# Building a Better Binder for O-acetyl-ADP-ribose Deacetylase

The target is O-acetyl-ADP-ribose deacetylase.

Target sequence: MISEKIKNQIQVVQGDITKLDCDGIVNAANRSLLGGGGVDGAIHRAAGPELLAECRTLHGCRTGEAKITKGYRLKAKYIIHTVGPIYSGTAEDAAQLADCYLNSLNLAKEHDVHSIAFPAISTGVYGYPLEDATEIAVKTVAQWLEDHADYAMQVIFCCFDARTERVYQARALQQ

Starting binder: MREEVEKILKDLEEKVYPAANAESLEAYHKAFRRFKKMKEKYAKTPENKRFFSEFEDKFIELFEYMIEENPALAEYSQ

The predicted pose of the binder on its target:
Amino acid sequence: MISEKIKNQIQVVQGDITKLDCDGIVNAANRSLLGGGGVDGAIHRAAGPELLAECRTLHGCRTGEAKITKGYRLKAKYIIHTVGPIYSGTAEDAAQLADCYLNSLNLAKEHDVHSIAFPAISTGVYGYPLEDATEIAVKTVAQWLEDHADYAMQVIFCCFDARTERVYQARALQQ
Amino acid sequence: MREEVEKILKDLEEKVYPAANAESLEAYHKAFRRFKKMKEKYAKTPENKRFFSEFEDKFIELFEYMIEENPALAEYSQ
Repeated sequence: MISEKIKNQIQVVQGDITKLDCDGIVNAANRSLLGGGGVDGAIHRAAGPELLAECRTLHGCRTGEAKITKGYRLKAKYIIHTVGPIYSGTAEDAAQLADCYLNSLNLAKEHDVHSIAFPAISTGVYGYPLEDATEIAVKTVAQWLEDHADYAMQVIFCCFDARTERVYQARALQQ
Repeated sequence: MREEVEKILKDLEEKVYPAANAESLEAYHKAFRRFKKMKEKYAKTPENKRFFSEFEDKFIELFEYMIEENPALAEYSQ
């Protein structure tokens, strides 16, 4: 059950994450960090070619980990790249997906980010069932906010489509 | 156990390299699920953990190859 204070720190929207005016946005990246399809492709296109150049210097990112870059042509100051698990139905998948949110939030705090937007992670071609992935996302973010009550953070779940938004709204606003 | 993991990857590569499409993606997920269940069961010693880690990297590289070859597979990513 999520407290009213924590609920006020979480928003769910349907929209284009590349257009959000927040301190950081999260990229659902692959391990190379060199771009791809879906939200990853959209972020690279919107940020411009300098993003790829910086990503090359990072030398990839392991599943569950996160790395940070400048936002370049985005309104956001930073992009936090995280690599979700390819779904296999094992306990490791759930732990790695939770780590994506945890590590991204920790990096965001380290860089004085006070508003951060997450796409759905691993629910596309990576195959994570949407409701299971949403449960992990909301639970992990809510727990992080409780653990960091003295740090001002607004978290936005930015959903690609209406179905994803409905699932997030149901989980994030329930008691 | 090692021979089975090696065969799972080889059989998968033979499906994926000729065609990166919805059918080979489905085959990928089935093979990867089988591999990860074996990892969960057998990766208990340092030697086995290294073996499964090395092969997991190969599975992930193959997945990234598929998306690179056919970005449309990720078109409706969330």

Every structure and every outcome below is a computer prediction; none of it was measured in an assay.

## Step 1: E to K at position 40 and A to V at position 74

With E to K at position 40 (helix 2) and A to V at position 74 (helix 4), computed binding goes down, so the incumbent stays. E40 rests against the target's T90, and K40 makes no steady contact. A74 sits against the target's G37 and shares a backbone-to-backbone H-bond with G38. V74 keeps G37 and reaches V125, but that H-bond is gone. Its loss may contribute, though the two edits can't be separated here.

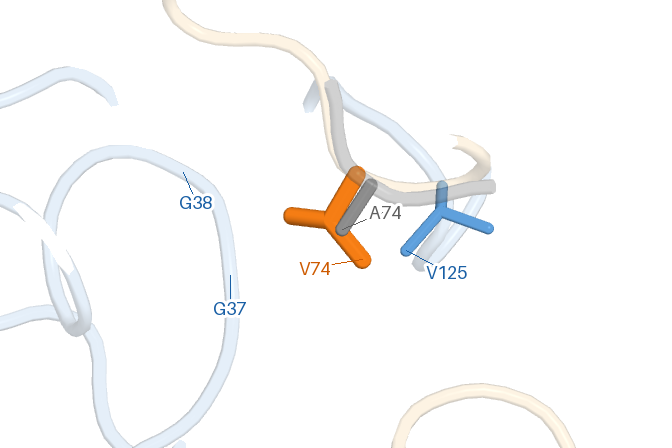
Close-up of A to V at position 74, with the old side chain in gray, the new one in orange and the target's G37, G38 and V125 in blue. Dashes in these pictures mark polar contacts in a single prediction; the discussion ignores those that don't recur across predictions.

## Step 2: E to A at position 64

Cutting the helix 3 side chain at position 64 from E to A leaves computed binding about level, and the incumbent stays. E64 touches the target's N30 and makes an H-bond to the backbone of R31; A64 does neither. The likely reading is that these contacts add little overall, perhaps because a charged group pays a price for giving up water.

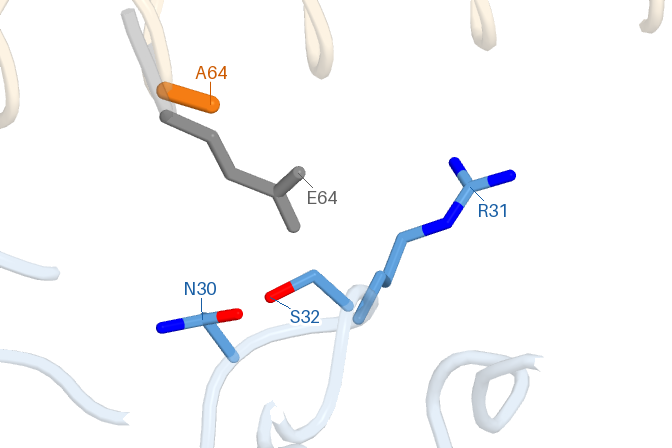
Close-up of E to A at position 64, near the target's N30, R31 and S32.

## Step 3: R to V at position 33 and I to A at position 60

R to V at position 33 (helix 2) and I to A at position 60 (helix 3) give a design predicted to bind worse than the incumbent, which is kept. V33 settles against the target's S88, which R33 only grazes. A60 still meets R31, as I60 does, but it is smaller and probably covers less of the surface. Nearby, the binder's K37 loses T90. Which edit does the harm is unresolved.

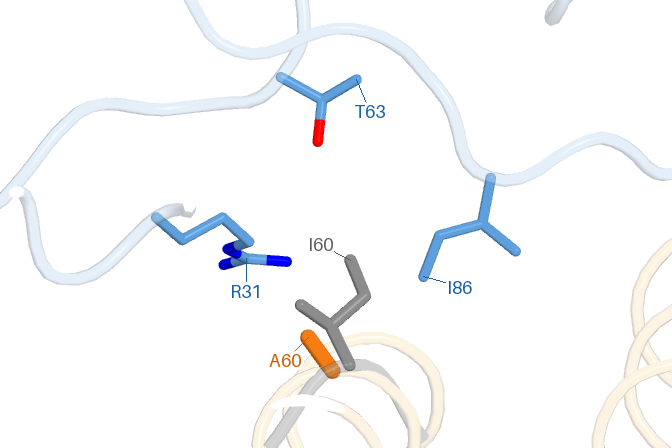
Close-up of I to A at position 60, near the target's R31, T63 and I86.

## Step 4: E to W at position 64

Position 64 again, this time E to W: computed binding goes down sharply, and the incumbent stays. W64 keeps contact with the target's N30 and adds Y126, but it can't replace E64's H-bond to the backbone of R31. Step 2 shows that losing this H-bond is tolerable, so sheer size is the likelier problem: a large ring may not fit here without disturbing its surroundings.

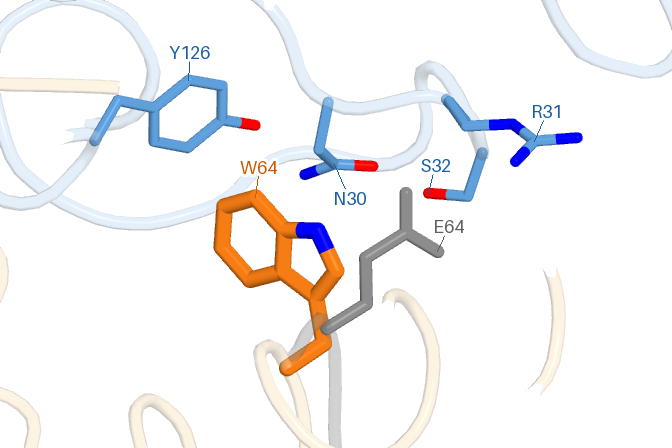
Close-up of E to W at position 64, near the target's N30, R31, S32 and Y126.

## Step 5: F to Y at position 63

F to Y at position 63, on helix 3, adds a single hydroxyl, and the design is predicted to bind far worse. The incumbent remains. On paper the contacts improve: Y63 still touches the target's I86, V125 and Y126, as F63 does, and gains H-bonds to the backbone of V125 and Y126. The contacts therefore don't explain the drop. One possibility is that a polar group is costly in a largely greasy spot.

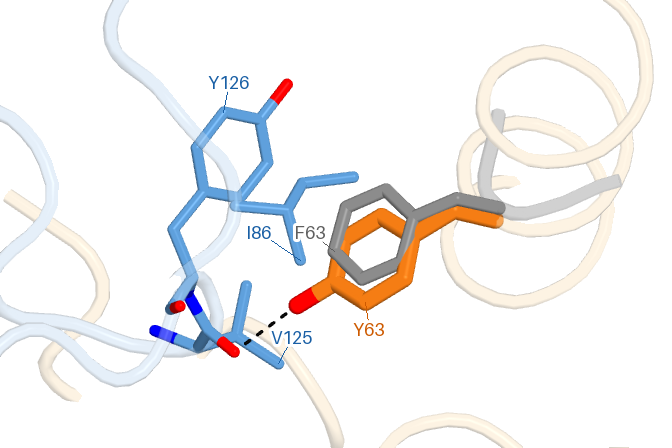
Close-up of F to Y at position 63, near the target's I86, V125 and Y126.

## Step 6: L to Y at position 25 and S to G at position 77

Together, L to Y at position 25 (helix 2) and S to G at position 77 (a loop near the binder's end) send computed binding up. Both edits are carried forward in the new incumbent. L25 only lies against the target's V125; Y25 does that and also makes an H-bond to its backbone. S77 makes just passing contact, whereas G77 forms a backbone-to-backbone H-bond with V125. Either edit could be responsible, and this step alone can't say which.

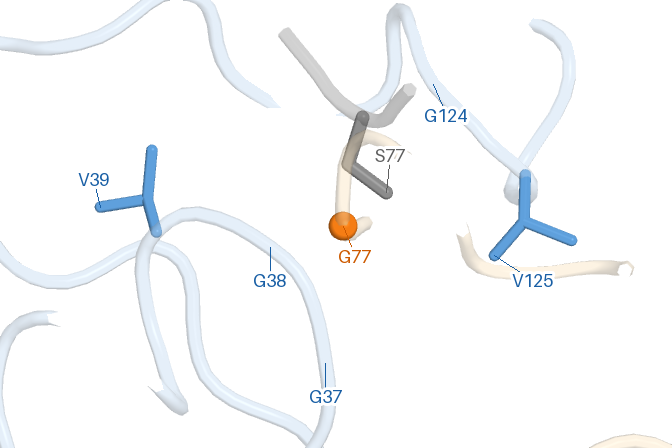
Close-up of S to G at position 77, near the target's G37, G38, V39, G124 and V125.

## Step 7: K to Y at position 37

When K becomes Y at position 37, on helix 2, computed binding hardly moves, and the incumbent stays. K37 rests on the target's T90, while Y37 only skims it. A weak contact is swapped for a weaker one, which suggests this edge of the interface carries little weight.

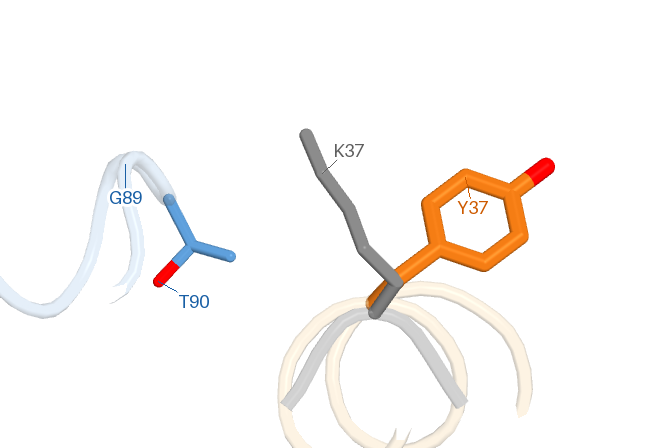
Close-up of K to Y at position 37, near the target's G89 and T90.

## Step 8: F to Q at position 32

F to Q at position 32, in helix 2, is predicted to bind far worse, and the incumbent stays. F32 lies against the target's I86 and S88. For Q32 the model gives no placement reliable enough to read contacts from. The plausible cause is the exchange of a greasy aromatic ring for a polar chain beside I86.

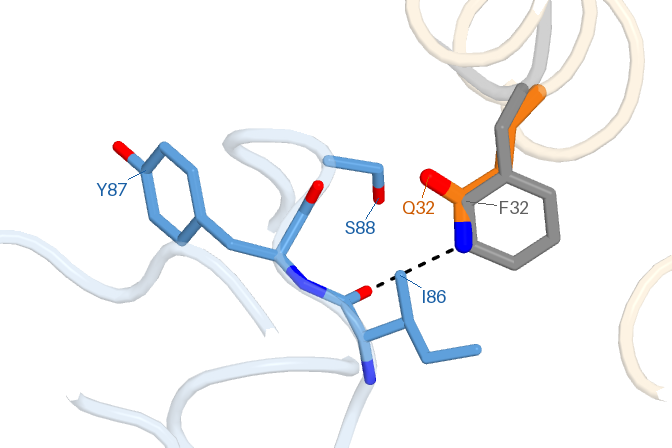
Close-up of F to Q at position 32, near the target's I86, Y87 and S88.

## Step 9: E to Q at position 61

E to Q at position 61 removes a negative charge from helix 3 and produces no real change in computed binding. The incumbent is kept. Neither E61 nor Q61 has a steady contact with the target, which fits the flat result.

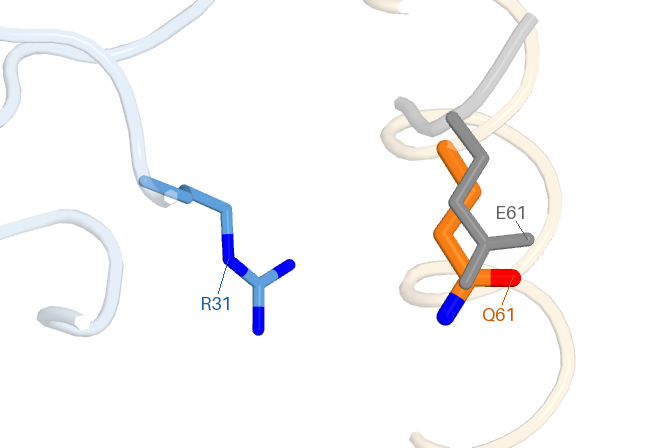
Close-up of E to Q at position 61, near the target's R31.

## Step 10: E to F at position 56

For E to F at position 56, on helix 3, computed binding falls a long way, and the incumbent stays. This may surprise: E56 sits near the target's E92, a like charge, so removing it might seem helpful. F56 merely brushes R31 and T63. E64 also loses its H-bond to the backbone of R31, but step 2 shows that this alone is tolerable. The contacts leave the size of the drop unexplained.

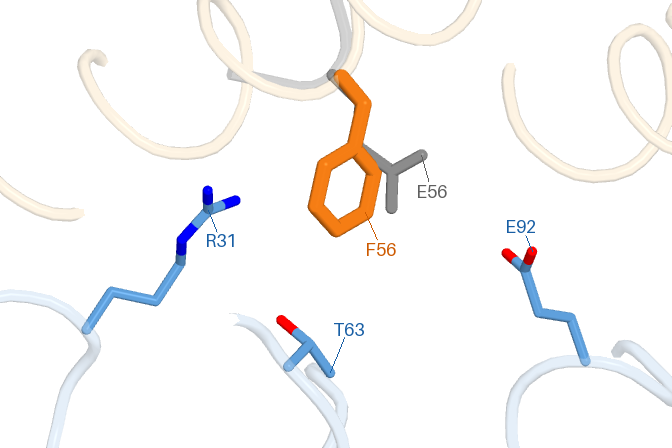
Close-up of E to F at position 56, near the target's R31, T63 and E92.

## Step 11: K to R at position 36

K to R at position 36 keeps the positive charge on helix 2, and computed binding stays about the same, so the incumbent does too. K36 touches the target's S88 and forms salt bridges with E92 and D93. R36 preserves all of this and also lies against E92. The likely lesson is that charge matters more here than which basic residue supplies it.

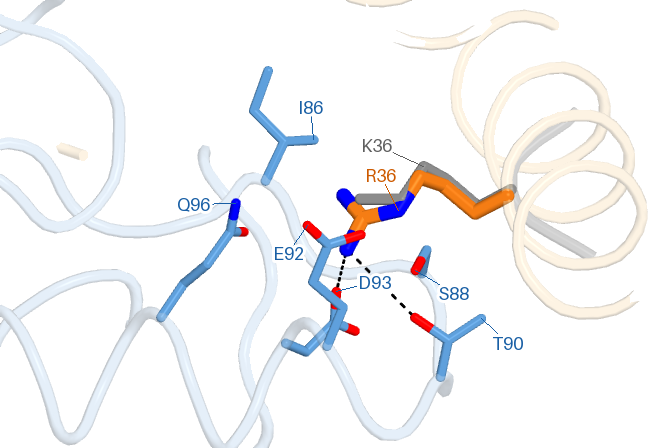
Close-up of K to R at position 36, near the target's I86, S88, T90, E92, D93 and Q96.

## Step 12: E to K at position 40 and F to I at position 63

Pairing E to K at position 40 with F to I at position 63 makes a design predicted to bind far worse; the incumbent stays. E40 only grazes the target's T90 and A91, and K40 has no steady contact. I63 holds on to V125 and Y126 but loses I86, probably because it is smaller than F and has no ring. The binder's K39 also gives up its salt bridge with E92. The blame can't be split between the edits.

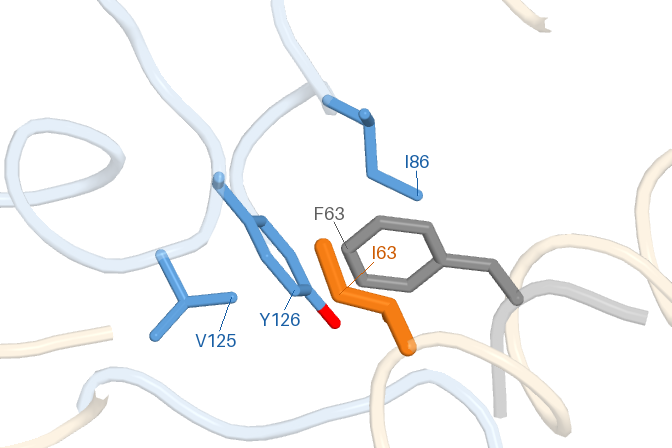
Close-up of F to I at position 63, near the target's I86, V125 and Y126.

## Step 13: E to R at position 40 and I to P at position 60

E to R at position 40 and I to P at position 60 come together, and computed binding drops heavily. The incumbent stays. I60 touches the target's R31 and I86, but neither new residue has a reliable predicted placement. Proline tends to break helices, and position 60 is within helix 3, so P60 is a reasonable suspect, though not an isolated one.

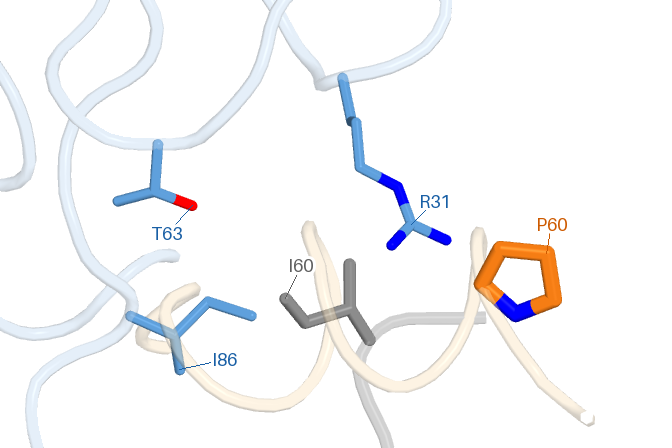
Close-up of I to P at position 60, with the variant laid onto the earlier design's pose, near the target's R31, T63 and I86.

## Step 14: A to Y at position 74

A to Y at position 74, on helix 4, is predicted to bind better, and Y74 is carried forward in the new incumbent alongside Y25 and G77. A74 touches only the target's V125. Y74 keeps that contact, spreads over G36 and G37, and makes H-bonds to N30 and to the backbone of G37. A broad ring with a polar end seems to suit this glycine-rich loop, where there is little side chain in the way.

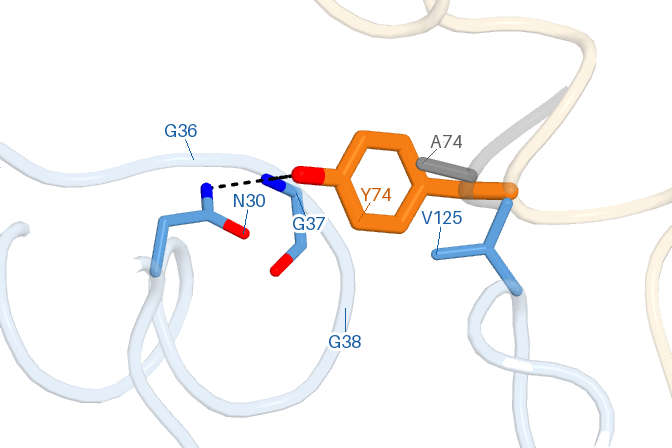
Close-up of A to Y at position 74, near the target's N30, G36, G37, G38 and V125.

## Step 15: I to L at position 67 and E to K at position 68

I to L at position 67 and E to K at position 68, both on helix 3, leave computed binding roughly where it was. The incumbent stays. L67 lies against the target's V125 just as I67 does, as expected for greasy side chains of equal size. Residue 68 has no steady contact either way. Y74 loses its H-bond to N30, with no visible penalty.

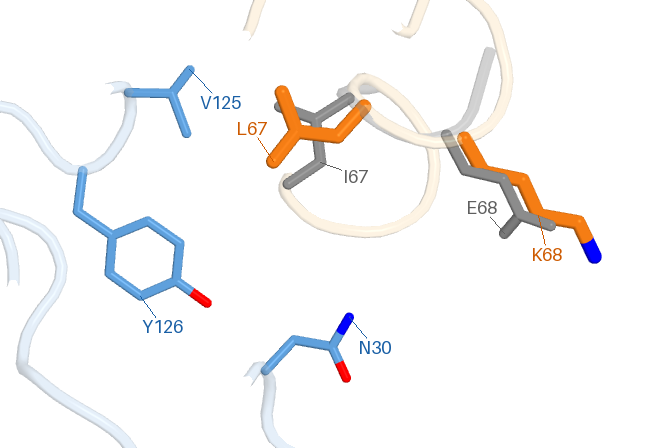
Close-up of I to L at position 67 and E to K at position 68, near the target's N30, V125 and Y126.

## Step 16: Y to M at position 25

Y to M at position 25 lowers computed binding, and the incumbent stays. M25 still rests on the target's V125 but can't make Y25's H-bond to the backbone there. H29 picks up such an H-bond, while R33 loses its own to the backbone of S88 and D57 loses its salt bridge with R62. Tyrosine's mix of ring and hydroxyl probably matters at this position.

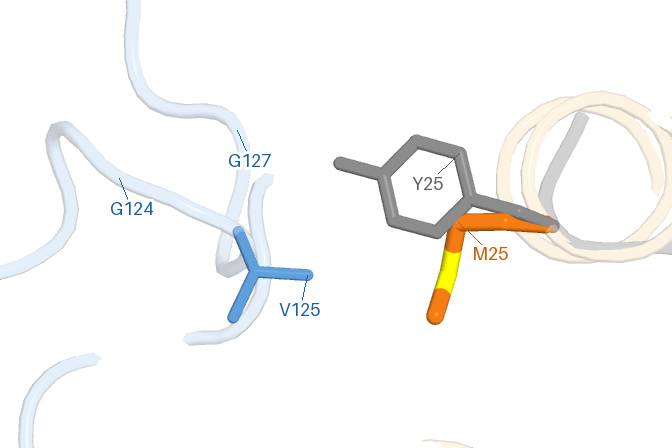
Close-up of Y to M at position 25, near the target's G124, V125 and G127.

## Step 17: E to Q at position 56 and F to I at position 63

With E to Q at position 56 and F to I at position 63, the design is predicted to bind far worse than the incumbent, which is kept. E56 sits near the target's E92, and F63 covers I86, V125 and Y126. Neither replacement is placed reliably, so there are no new contacts to interpret. Losing the aromatic ring at 63 may be part of the cause.

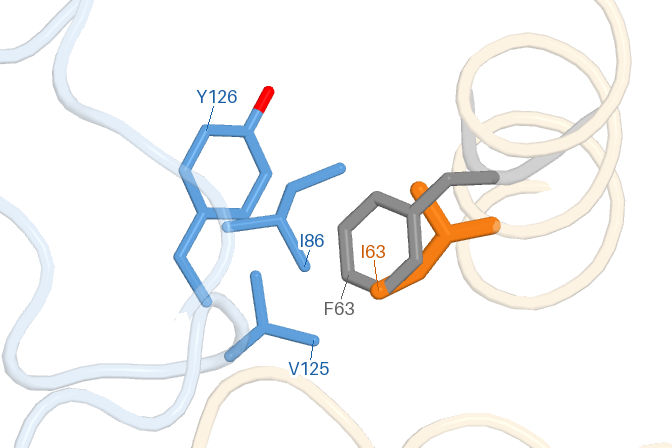
Close-up of F to I at position 63, near the target's I86, V125 and Y126.

## Step 18: F to Q at position 32

F to Q at position 32 returns, now with Y74 in the incumbent, and computed binding again falls far. The incumbent stays. This time Q32 is placed: it touches the target's I86 and S88, as F32 does, and adds an H-bond to the backbone of I86. Elsewhere, R33 loses its H-bond to the backbone of S88, and Y74 loses N30. As in step 8, a polar chain appears to be a poor substitute for the ring.

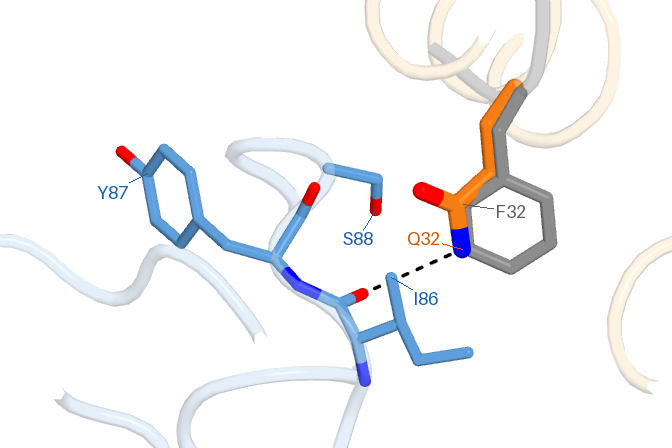
Close-up of F to Q at position 32, near the target's I86, Y87 and S88.

## The final design

The best design is the incumbent from step 14. It differs from the start by Y25, Y74 and G77, and is predicted to bind better.

Final binder: MREEVEKILKDLEEKVYPAANAESYEAYHKAFRRFKKMKEKYAKTPENKRFFSEFEDKFIELFEYMIEENPALYEYGQ

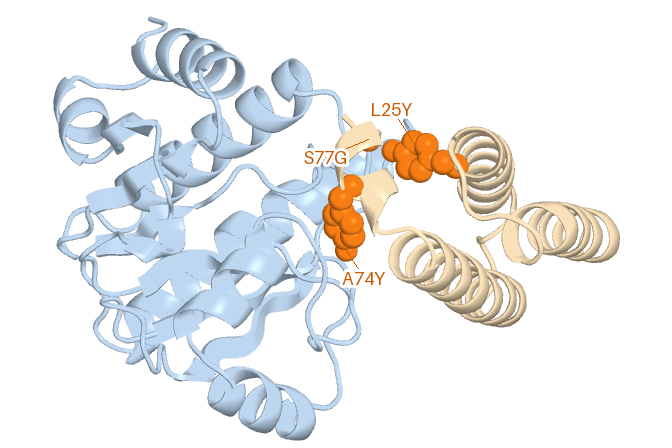
The whole final complex, with the target in pale blue, the binder in pale orange and the side chains that differ from the start as orange spheres.

## What this target wants from a binder

The predictions favor a greasy, aromatic center. Position 32 wants F against the target's I86 and S88, since Q fails there twice. Position 63 also wants F, against I86, V125 and Y126: Y fails alone, and I fails in two pairings. New H-bonds rescue neither position.

Around that center, tyrosine does well where a ring can rest on the surface while its hydroxyl finds a polar partner. At position 74, Y clearly beats A beside the glycine loop, while V did worse in a pair. At position 25, Y beats M; its advantage over L was seen only together with G77, whose own share is unknown.

Position 36 wants a positive charge facing E92 and D93, and K or R will do. Position 60 is best left as I: both replacements came in losing pairs, and proline is a particular risk inside a helix. Position 56 is best left as E, for reasons the contacts don't show.

Some positions are forgiving. Position 64 accepts A but not bulky W, position 37 accepts Y, and 61 accepts Q; L at 67 and K at 68 are tolerated together. Basic residues at 40 appeared only in losing pairs, so their own effect remains open. The broader caution is that a gained contact does not guarantee a gain in predicted binding.